Designing a minibinder against a fungal FCP1 homology domain-containing protein

Target sequence: MVEVKLNSQVATLYYVQKRPYCDLFLKQVSKWYNLVIFTASVKEYADPVIDYLESEKKYFQNRYYRDHCTLRDGQGYIKDLSSVDKNLNNVIIIDNSPISYALHENNAIIVEGWINDPSDSDLLNLIPLLNGLRYTTDVRSILGLKNGEIALEK

Starting binder: KPILILRVGDVEVDEEAVEELRERFQKILEEEDDDDDDEVEVEVRPFVSSLLSGAPVQVNKNVSEKLIKKFAQAIRTVFEKQAERRRQ

Structure prediction before any mutation:
Amino acid sequence: MVEVKLNSQVATLYYVQKRPYCDLFLKQVSKWYNLVIFTASVKEYADPVIDYLESEKKYFQNRYYRDHCTLRDGQGYIKDLSSVDKNLNNVIIIDNSPISYALHENNAIIVEGWINDPSDSDLLNLIPLLNGLRYTTDVRSILGLKNGEIALEK
Amino acid sequence: KPILILRVGDVEVDEEAVEELRERFQKILEEEDDDDDDEVEVEVRPFVSSLLSGAPVQVNKNVSEKLIKKFAQAIRTVFEKQAERRRQ
Repeated sequence: MVEVKLNSQVATLYYVQKRPYCDLFLKQVSKWYNLVIFTASVKEYADPVIDYLESEKKYFQNRYYRDHCTLRDGQGYIKDLSSVDKNLNNVIIIDNSPISYALHENNAIIVEGWINDPSDSDLLNLIPLLNGLRYTTDVRSILGLKNGEIALEK
Repeated sequence: KPILILRVGDVEVDEEAVEELRERFQKILEEEDDDDDDEVEVEVRPFVSSLLSGAPVQVNKNVSEKLIKKFAQAIRTVFEKQAERRRQ
């Protein structure tokens, strides 16, 4: 889908495609989780994209941007999850960039970025895991084991 | 309720795709705006994330509905090329 935003001097065109099952995913997990956006992009760039995701329903309780990230020289922007909540036992981050969750690797579900594959089902396949994690005392106990297992297989 | 943090808008499109988008947009503008003496500046910041992909594009001109459709097709073409390269 293409959206155009204009200001007094610049026209901005936004071409955006939703990953397969994106709307279903957001509808379902918003029943289970408080949803938050955390992006390494600046607010001006990210907000129109988030607004598009929320065109029919508001999902996200908070939006965190580049100025909420910690820049690690030579590596990129780290998303410090303690700025979202003090209690990390119930915080999950889904991100396709390892530097983003480098401070909290045991809170991460690793999902590849999506370009345009219409047969992709990764979001749909995450729903059972996210349902199960609702009942854990500390998500890091499960995700830490899962992520450690992935690291050993490399 | 536990907190689920989602990513949107972080750039991850290679430089070849960015440059091709720039060239295609410039060509489209030249074909549709044949009497403009001003240099056209195009800024492209394509992104790939876990929920969606996209390409915000800034131009220094008003964008007509006809131009929007041409830009959208160019973006779609370039993303299809990038996806094909990654599958190989």

All structures and binding outcomes here are predictions, with no affinity measurement behind them.

The first variant combined P2K and P56K. Computed for this pair: much tighter binding than the starting design. Binder P2 had rested against target Y33 and N90. Lysine kept those contacts, reached target L133, R134 and V139, and hydrogen-bonded to N90 and the backbone of R134 and T136. Binder K56 added target T12 to its neighbours Y14 and Y45. Lysine's reach and hydrogen-bonding tip probably helped, though neither mutation was tested alone. This variant became the running best.

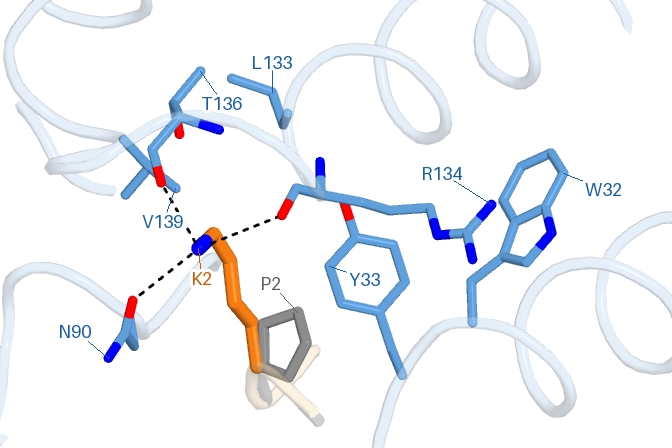
P2K beside target Y33, N90, L133 and R134, with the old side chain gray, the new one orange and target residues blue. Throughout, dashed lines are the polar contacts of just the one model drawn; the text follows the consensus of the predictions, so the two can differ.

What the I68T, R86M variant did to predicted binding, relative to the running best, was reduce it. On the binder's second helix, I68 had lain against target V4 and L13, whereas the smaller, polar threonine only grazed L13. Methionine at 86 still met target I115 but could not make arginine's hydrogen bond to the G113 backbone. Either loss could explain the decline.

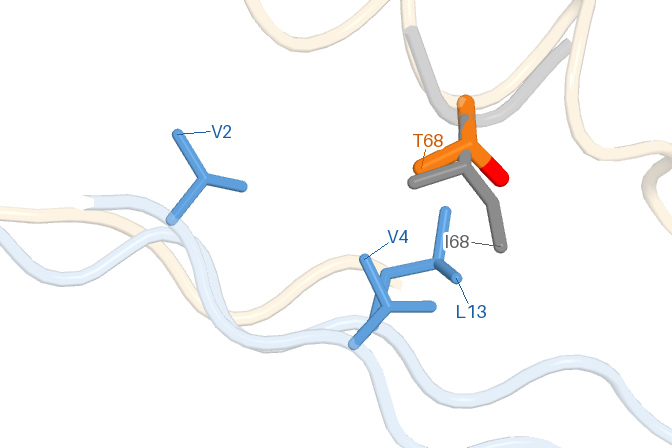
I68T beside target V2, V4 and L13.

According to the prediction, S53T, V57L and A83F made the binder far worse at holding the target. Binder S53, in the third strand, had hydrogen-bonded to the backbone of target I115. Threonine lost that bond despite having a hydroxyl, perhaps because its methyl group forced another orientation. Binder L57 kept its backbone pairing with target L13, and F83 added contact with target G113.

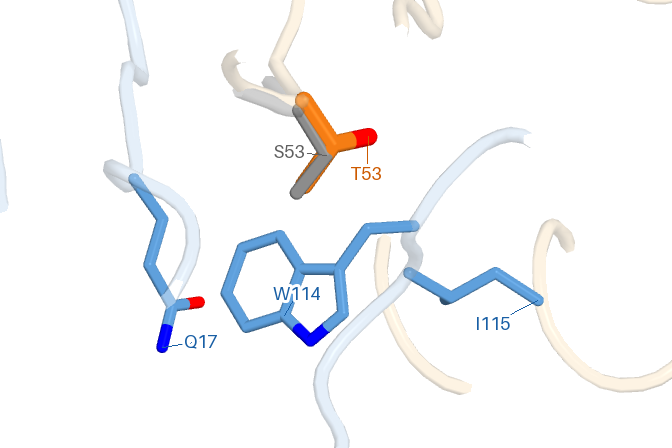
S53T beside target Q17, W114 and I115.

Computed for F47L, I68A and A72E: much weaker binding. Binder F47, in the second strand, had leaned on the ring of target Y45, and leucine lost that contact. Alanine at 68 gave up target V4 and L13, although a backbone hydrogen bond to Y15 appeared. Binder E72 stayed against target Y15. Reduced hydrophobic contact was a plausible cause.

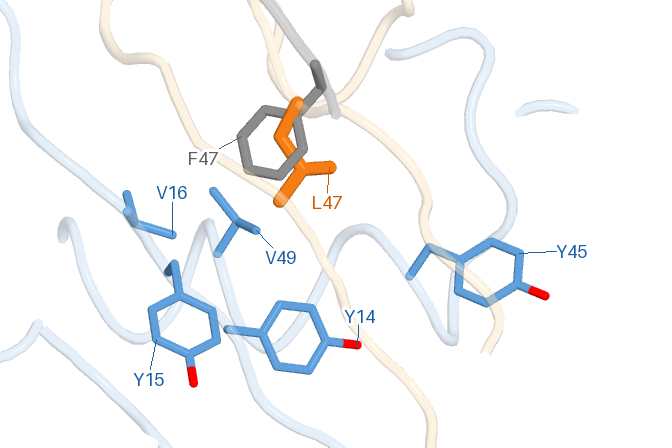
F47L beside target Y14, V16, Y45 and V49.

What the I3M, R7A variant did to modelled binding was essentially nothing, so the running best stood. In the binder's first strand, M3 preserved the backbone pairing with target N90 and I92 and stayed against V36 and V84. Alanine at 7 removed a salt bridge to target D95 and a hydrogen bond to N96, but also a positive charge near K79. Those effects may have offset each other.

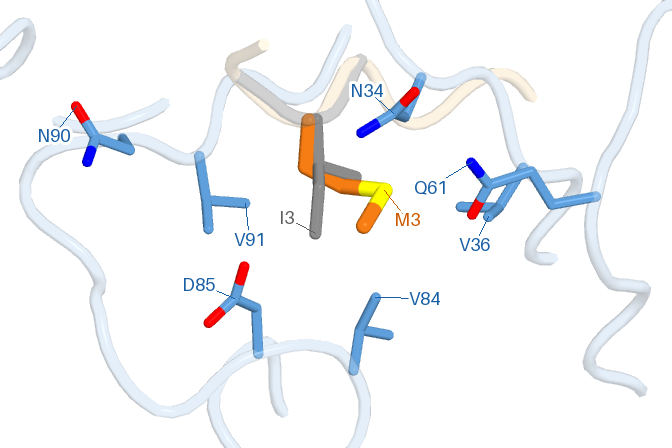
I3M beside target N34, V36, V84 and V91.

According to the prediction, L6N and A83E left the binder no better or worse at holding the target, and they were not kept. Binder N6 lost leucine's contacts with target F25 and I94 but retained backbone bonds to V36 and F38, which may have mattered more. Binder E83 left target I115 and sat near the like-charged D117, with no evident net cost.

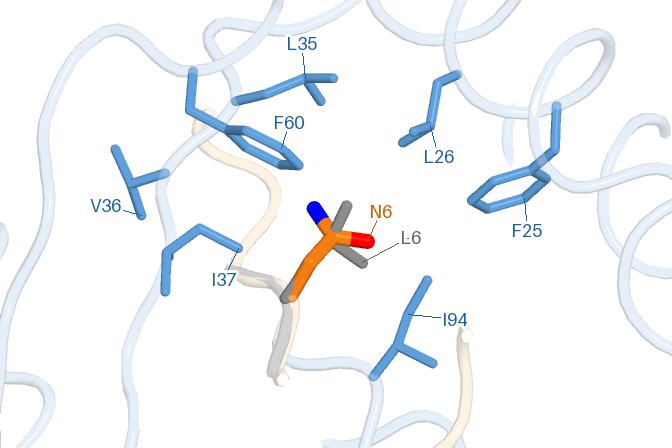
L6N beside target F25, V36, F60 and I94.

Computed for F47S, G54I and V63I: much weaker binding. Binder S47 replaced ring contact with target Y45 by a hydrogen bond. Isoleucine at 54 put a side chain against target Y45 and V49 where glycine had none, and binder I63 kept target A11 but lost L13. Losing the aromatic ring or crowding the third strand could have been responsible.

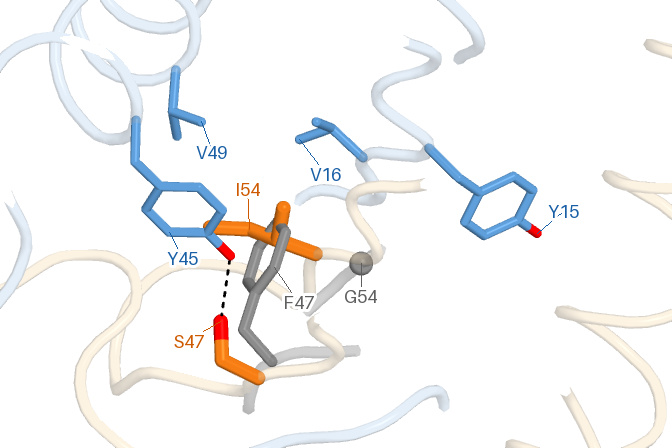
G54I and F47S beside target Y15, V16, Y45 and V49.

What the S50Y, N60H variant did to predicted binding was reduce it sharply. In the loop before the binder's third strand, Y50 kept the backbone bond to target R19 and extended from V111 to I94 and L123. Binder position 60 remained at the fringe of target Q9 and V10. Elsewhere the binder's second helix lost contacts with target Y15 and I115, suggesting that the bulky ring shifted the fit.

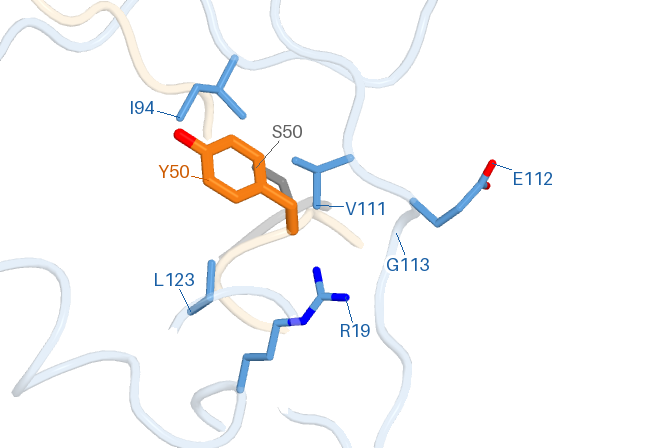
S50Y beside target R19, I94, V111 and L123.

According to the prediction, R7K and I75L made the binder worse at holding the target. Binder K7 reproduced arginine's bonds to target D95 and N96, and L75 still lay against target Y15. Small rearrangements occurred elsewhere, but the contacts offered no clear explanation.

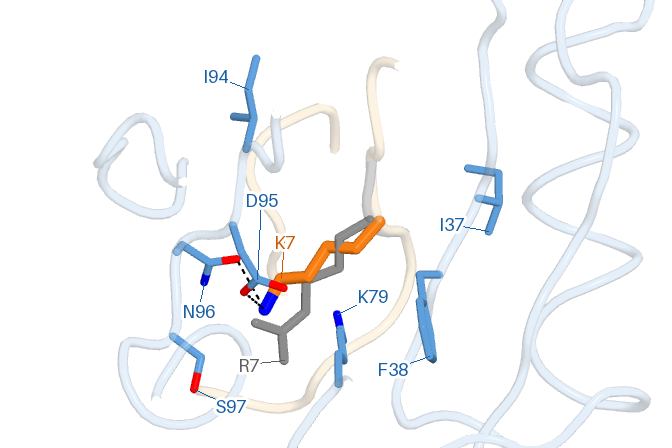
R7K beside target K79, D95 and N96.

Computed for S49N, V57F and R86H: much weaker binding. Binder N49 and F57 kept their backbone bonds to target W114 and L13, respectively, and the phenylalanine also pressed against L13. Histidine at 86 lost the bond to target G113 and most contact with I115. The R86 bond had also vanished in the neutral I3M, R7A variant, so its loss alone was an unlikely explanation.

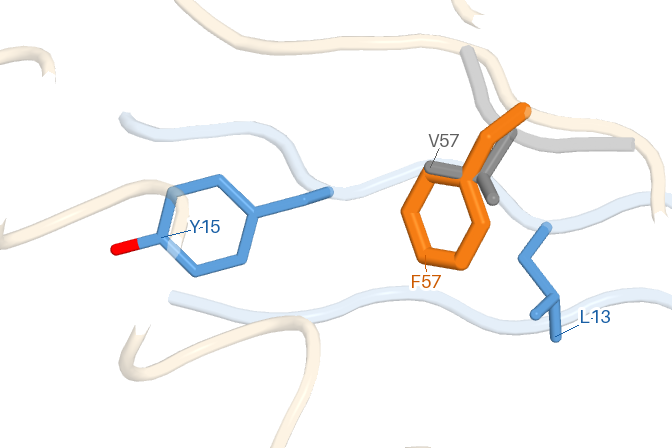
V57F beside target L13 and Y15.

What the V48F, S50P, L52V variant did to predicted binding was improve it. Binder P50 kept target R19 and V111 and added I94, and its compact ring may have stiffened the loop. Binder V52 exchanged target V49 for Q17 and K18 while retaining V16 and L53. Binder F48 stayed against target G113 and I115 but lost W114 and a backbone bond to N96. The credit could not be divided, and all three mutations entered the running best.

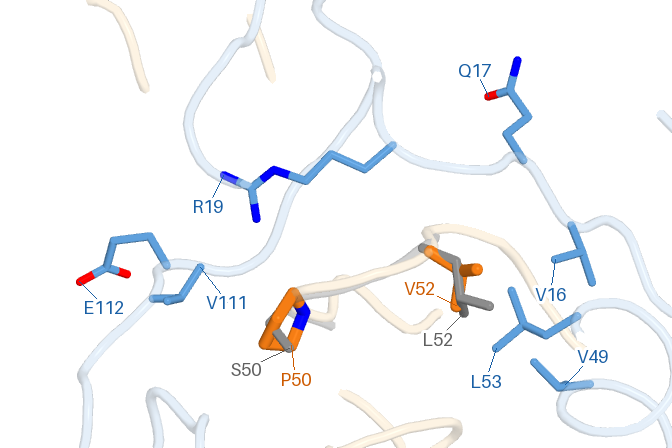
L52V and S50P beside target V16, Q17, R19 and V111.

According to the prediction, R7N, I68S and A83P made the binder worse at holding the target. Binder N7 traded the salt bridge with target D95 for a hydrogen bond. Binder S68 bonded to target Y15 but abandoned the hydrophobic V2, V4 and L13. Proline at 83 drew away from target I115 and may have distorted the binder's helix. Earlier tolerance at positions 7 and 83 cast suspicion on I68S, without isolating it.

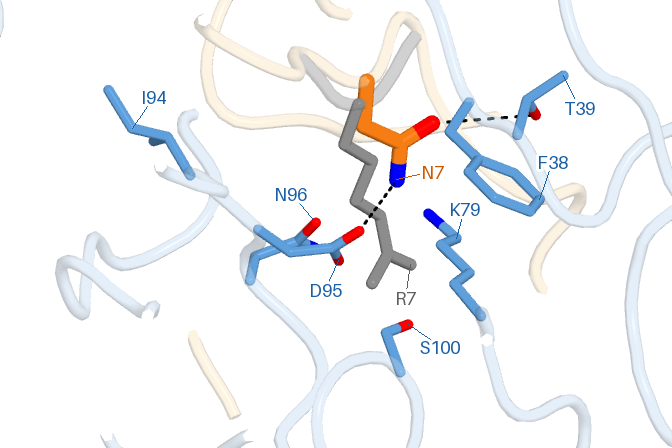
R7N beside target K79, D95 and N96.

Computed for L4D, D10L and S49I: much weaker binding. Binder L4 had nestled among target V29, Y33, L35, I92, I94 and L130, a greasy setting unsuited to a charge. Aspartate lost that packing and the backbone pairing with target N34 and V36. Leucine at 10 forfeited hydrogen bonds to target T39 and A40 and a salt bridge to K79. Binder I49 kept its backbone bond to target W114, so the other two mutations were likelier causes.

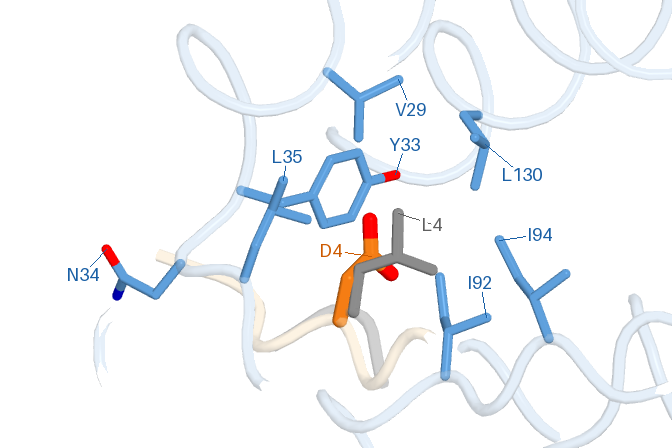
L4D beside target V29, Y33, L35, I92 and L130.

What the P50R, F79Q variant did to modelled binding was reduce it greatly. Binder R50 added a hydrogen bond to target N96, and Q79 added one to target Q17 while still touching I115. The new bonds may not have repaid the loss of proline's rigidity and phenylalanine's hydrophobic surface, or the cost of putting a charge against target I94 and V111.

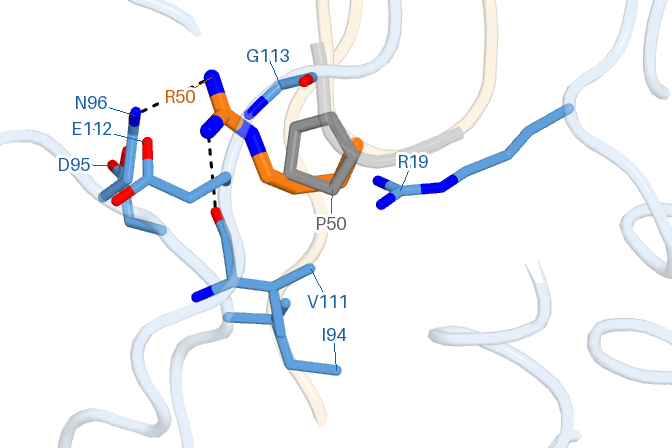
P50R beside target R19, I94, N96 and V111.

According to the prediction, L4I, P50W and L51Y made the binder far worse at holding the target. Binder I4 kept most of leucine's neighbours, losing target V29. Binder W50 spread onto target F25 and L123, while Y51 left C22, F25 and L123 for L53. The tryptophan may have displaced its neighbour from a hydrophobic site that suited leucine.

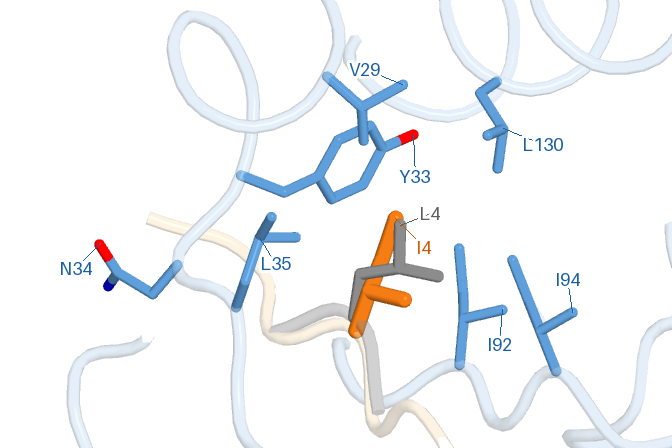
L4I beside target V29, L35, I92 and L130.

Computed for R45P, G54F and A55R: much weaker binding, with no reliable placement of the binder, so new contacts could not be read. Previously, binder R45 had hydrogen-bonded to target Y45, G54 had skimmed Y15 and V16, and A55 had paired with the Y15 backbone. Proline in one strand or added bulk in the other might have disrupted the fit.

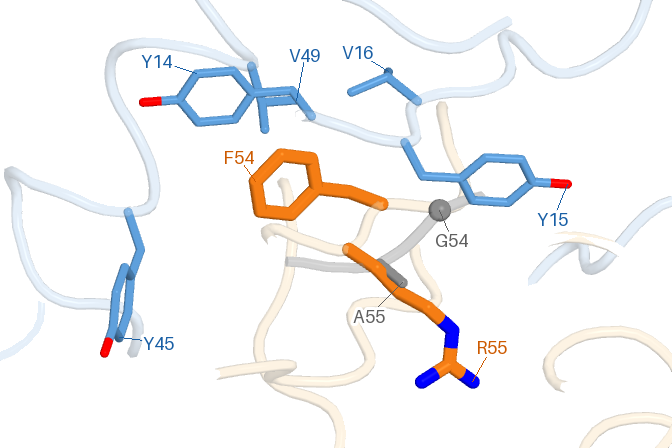
G54F and A55R beside target Y14, Y15, V16 and Y45.

What the K1R, R7P, R45Q variant did to predicted binding was essentially nothing, and it was set aside. Binder R1 kept the bonds to the backbone of target S30 and K31 and added one to N34. Binder P7 touched target I94 and D95 without a salt bridge, and Q45 largely left target Y45. Neither original arginine appeared essential.

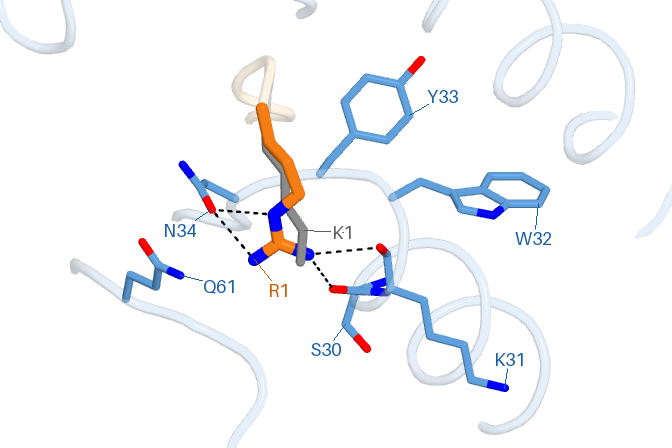
K1R beside target S30, K31, W32 and N34.

According to the prediction, S53V and E80Q made the binder far worse at holding the target. Binder Q80 preserved the hydrogen bond to target N116. Valine at 53, lacking a hydroxyl, lost the bond to the target I115 backbone, and binder S49 lost its pairing with W114. Together with S53T, this suggested that a branched side chain fitted poorly here.

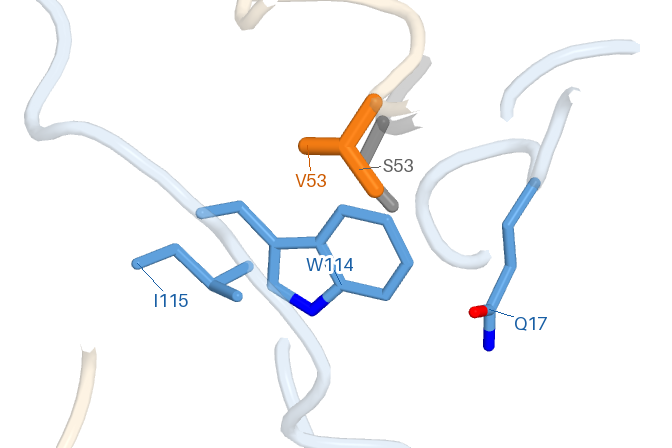
S53V beside target Q17, W114 and I115.

The best design overall carried P2K, P56K, V48F, S50P and L52V. It had a confidently modelled interface and was predicted to bind far better than the start.

Final binder: KKILILRVGDVEVDEEAVEELRERFQKILEEEDDDDDDEVEVEVRPFFSPLVSGAKVQVNKNVSEKLIKKFAQAIRTVFEKQAERRRQ

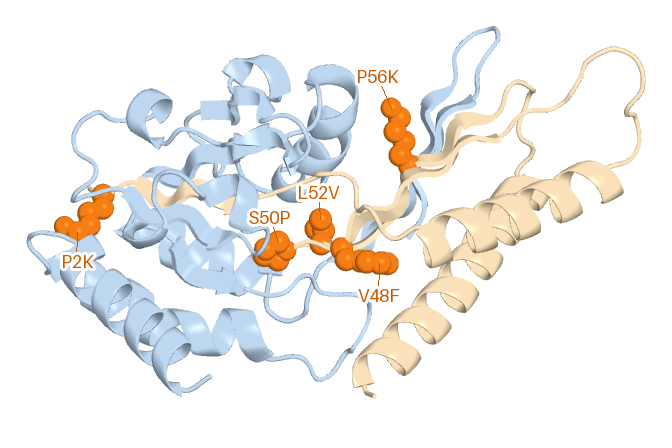
The final complex, with the target pale blue, the binder pale orange and side chains that differ from the start as orange spheres.

The predictions favor a binder that pairs its backbone with the target's strands: binder residues 2 to 6 with target N34 to F38 and N90 to I94, and binder residues 53 to 59 with target A11 to Q17. Around this framework they favor a long hydrogen-bond donor at binder position 2, leucine in the hydrophobic sites at 4 and 51, aspartate at 10 facing target K79, and a hydrophobic residue at 68 against target V2, V4 and L13. Compact residues appear to suit the turn into the third strand, with proline at 50, valine at 52, serine at 53 and glycine at 54. Binder positions 3, 6 and 7 look more forgiving.

The predictions disfavor charge at binder position 4, large side chains at 50, 54 or 57, branching at 53, and smaller replacements for F47 or I68. Because every variant combined mutations, each preference remains an inference.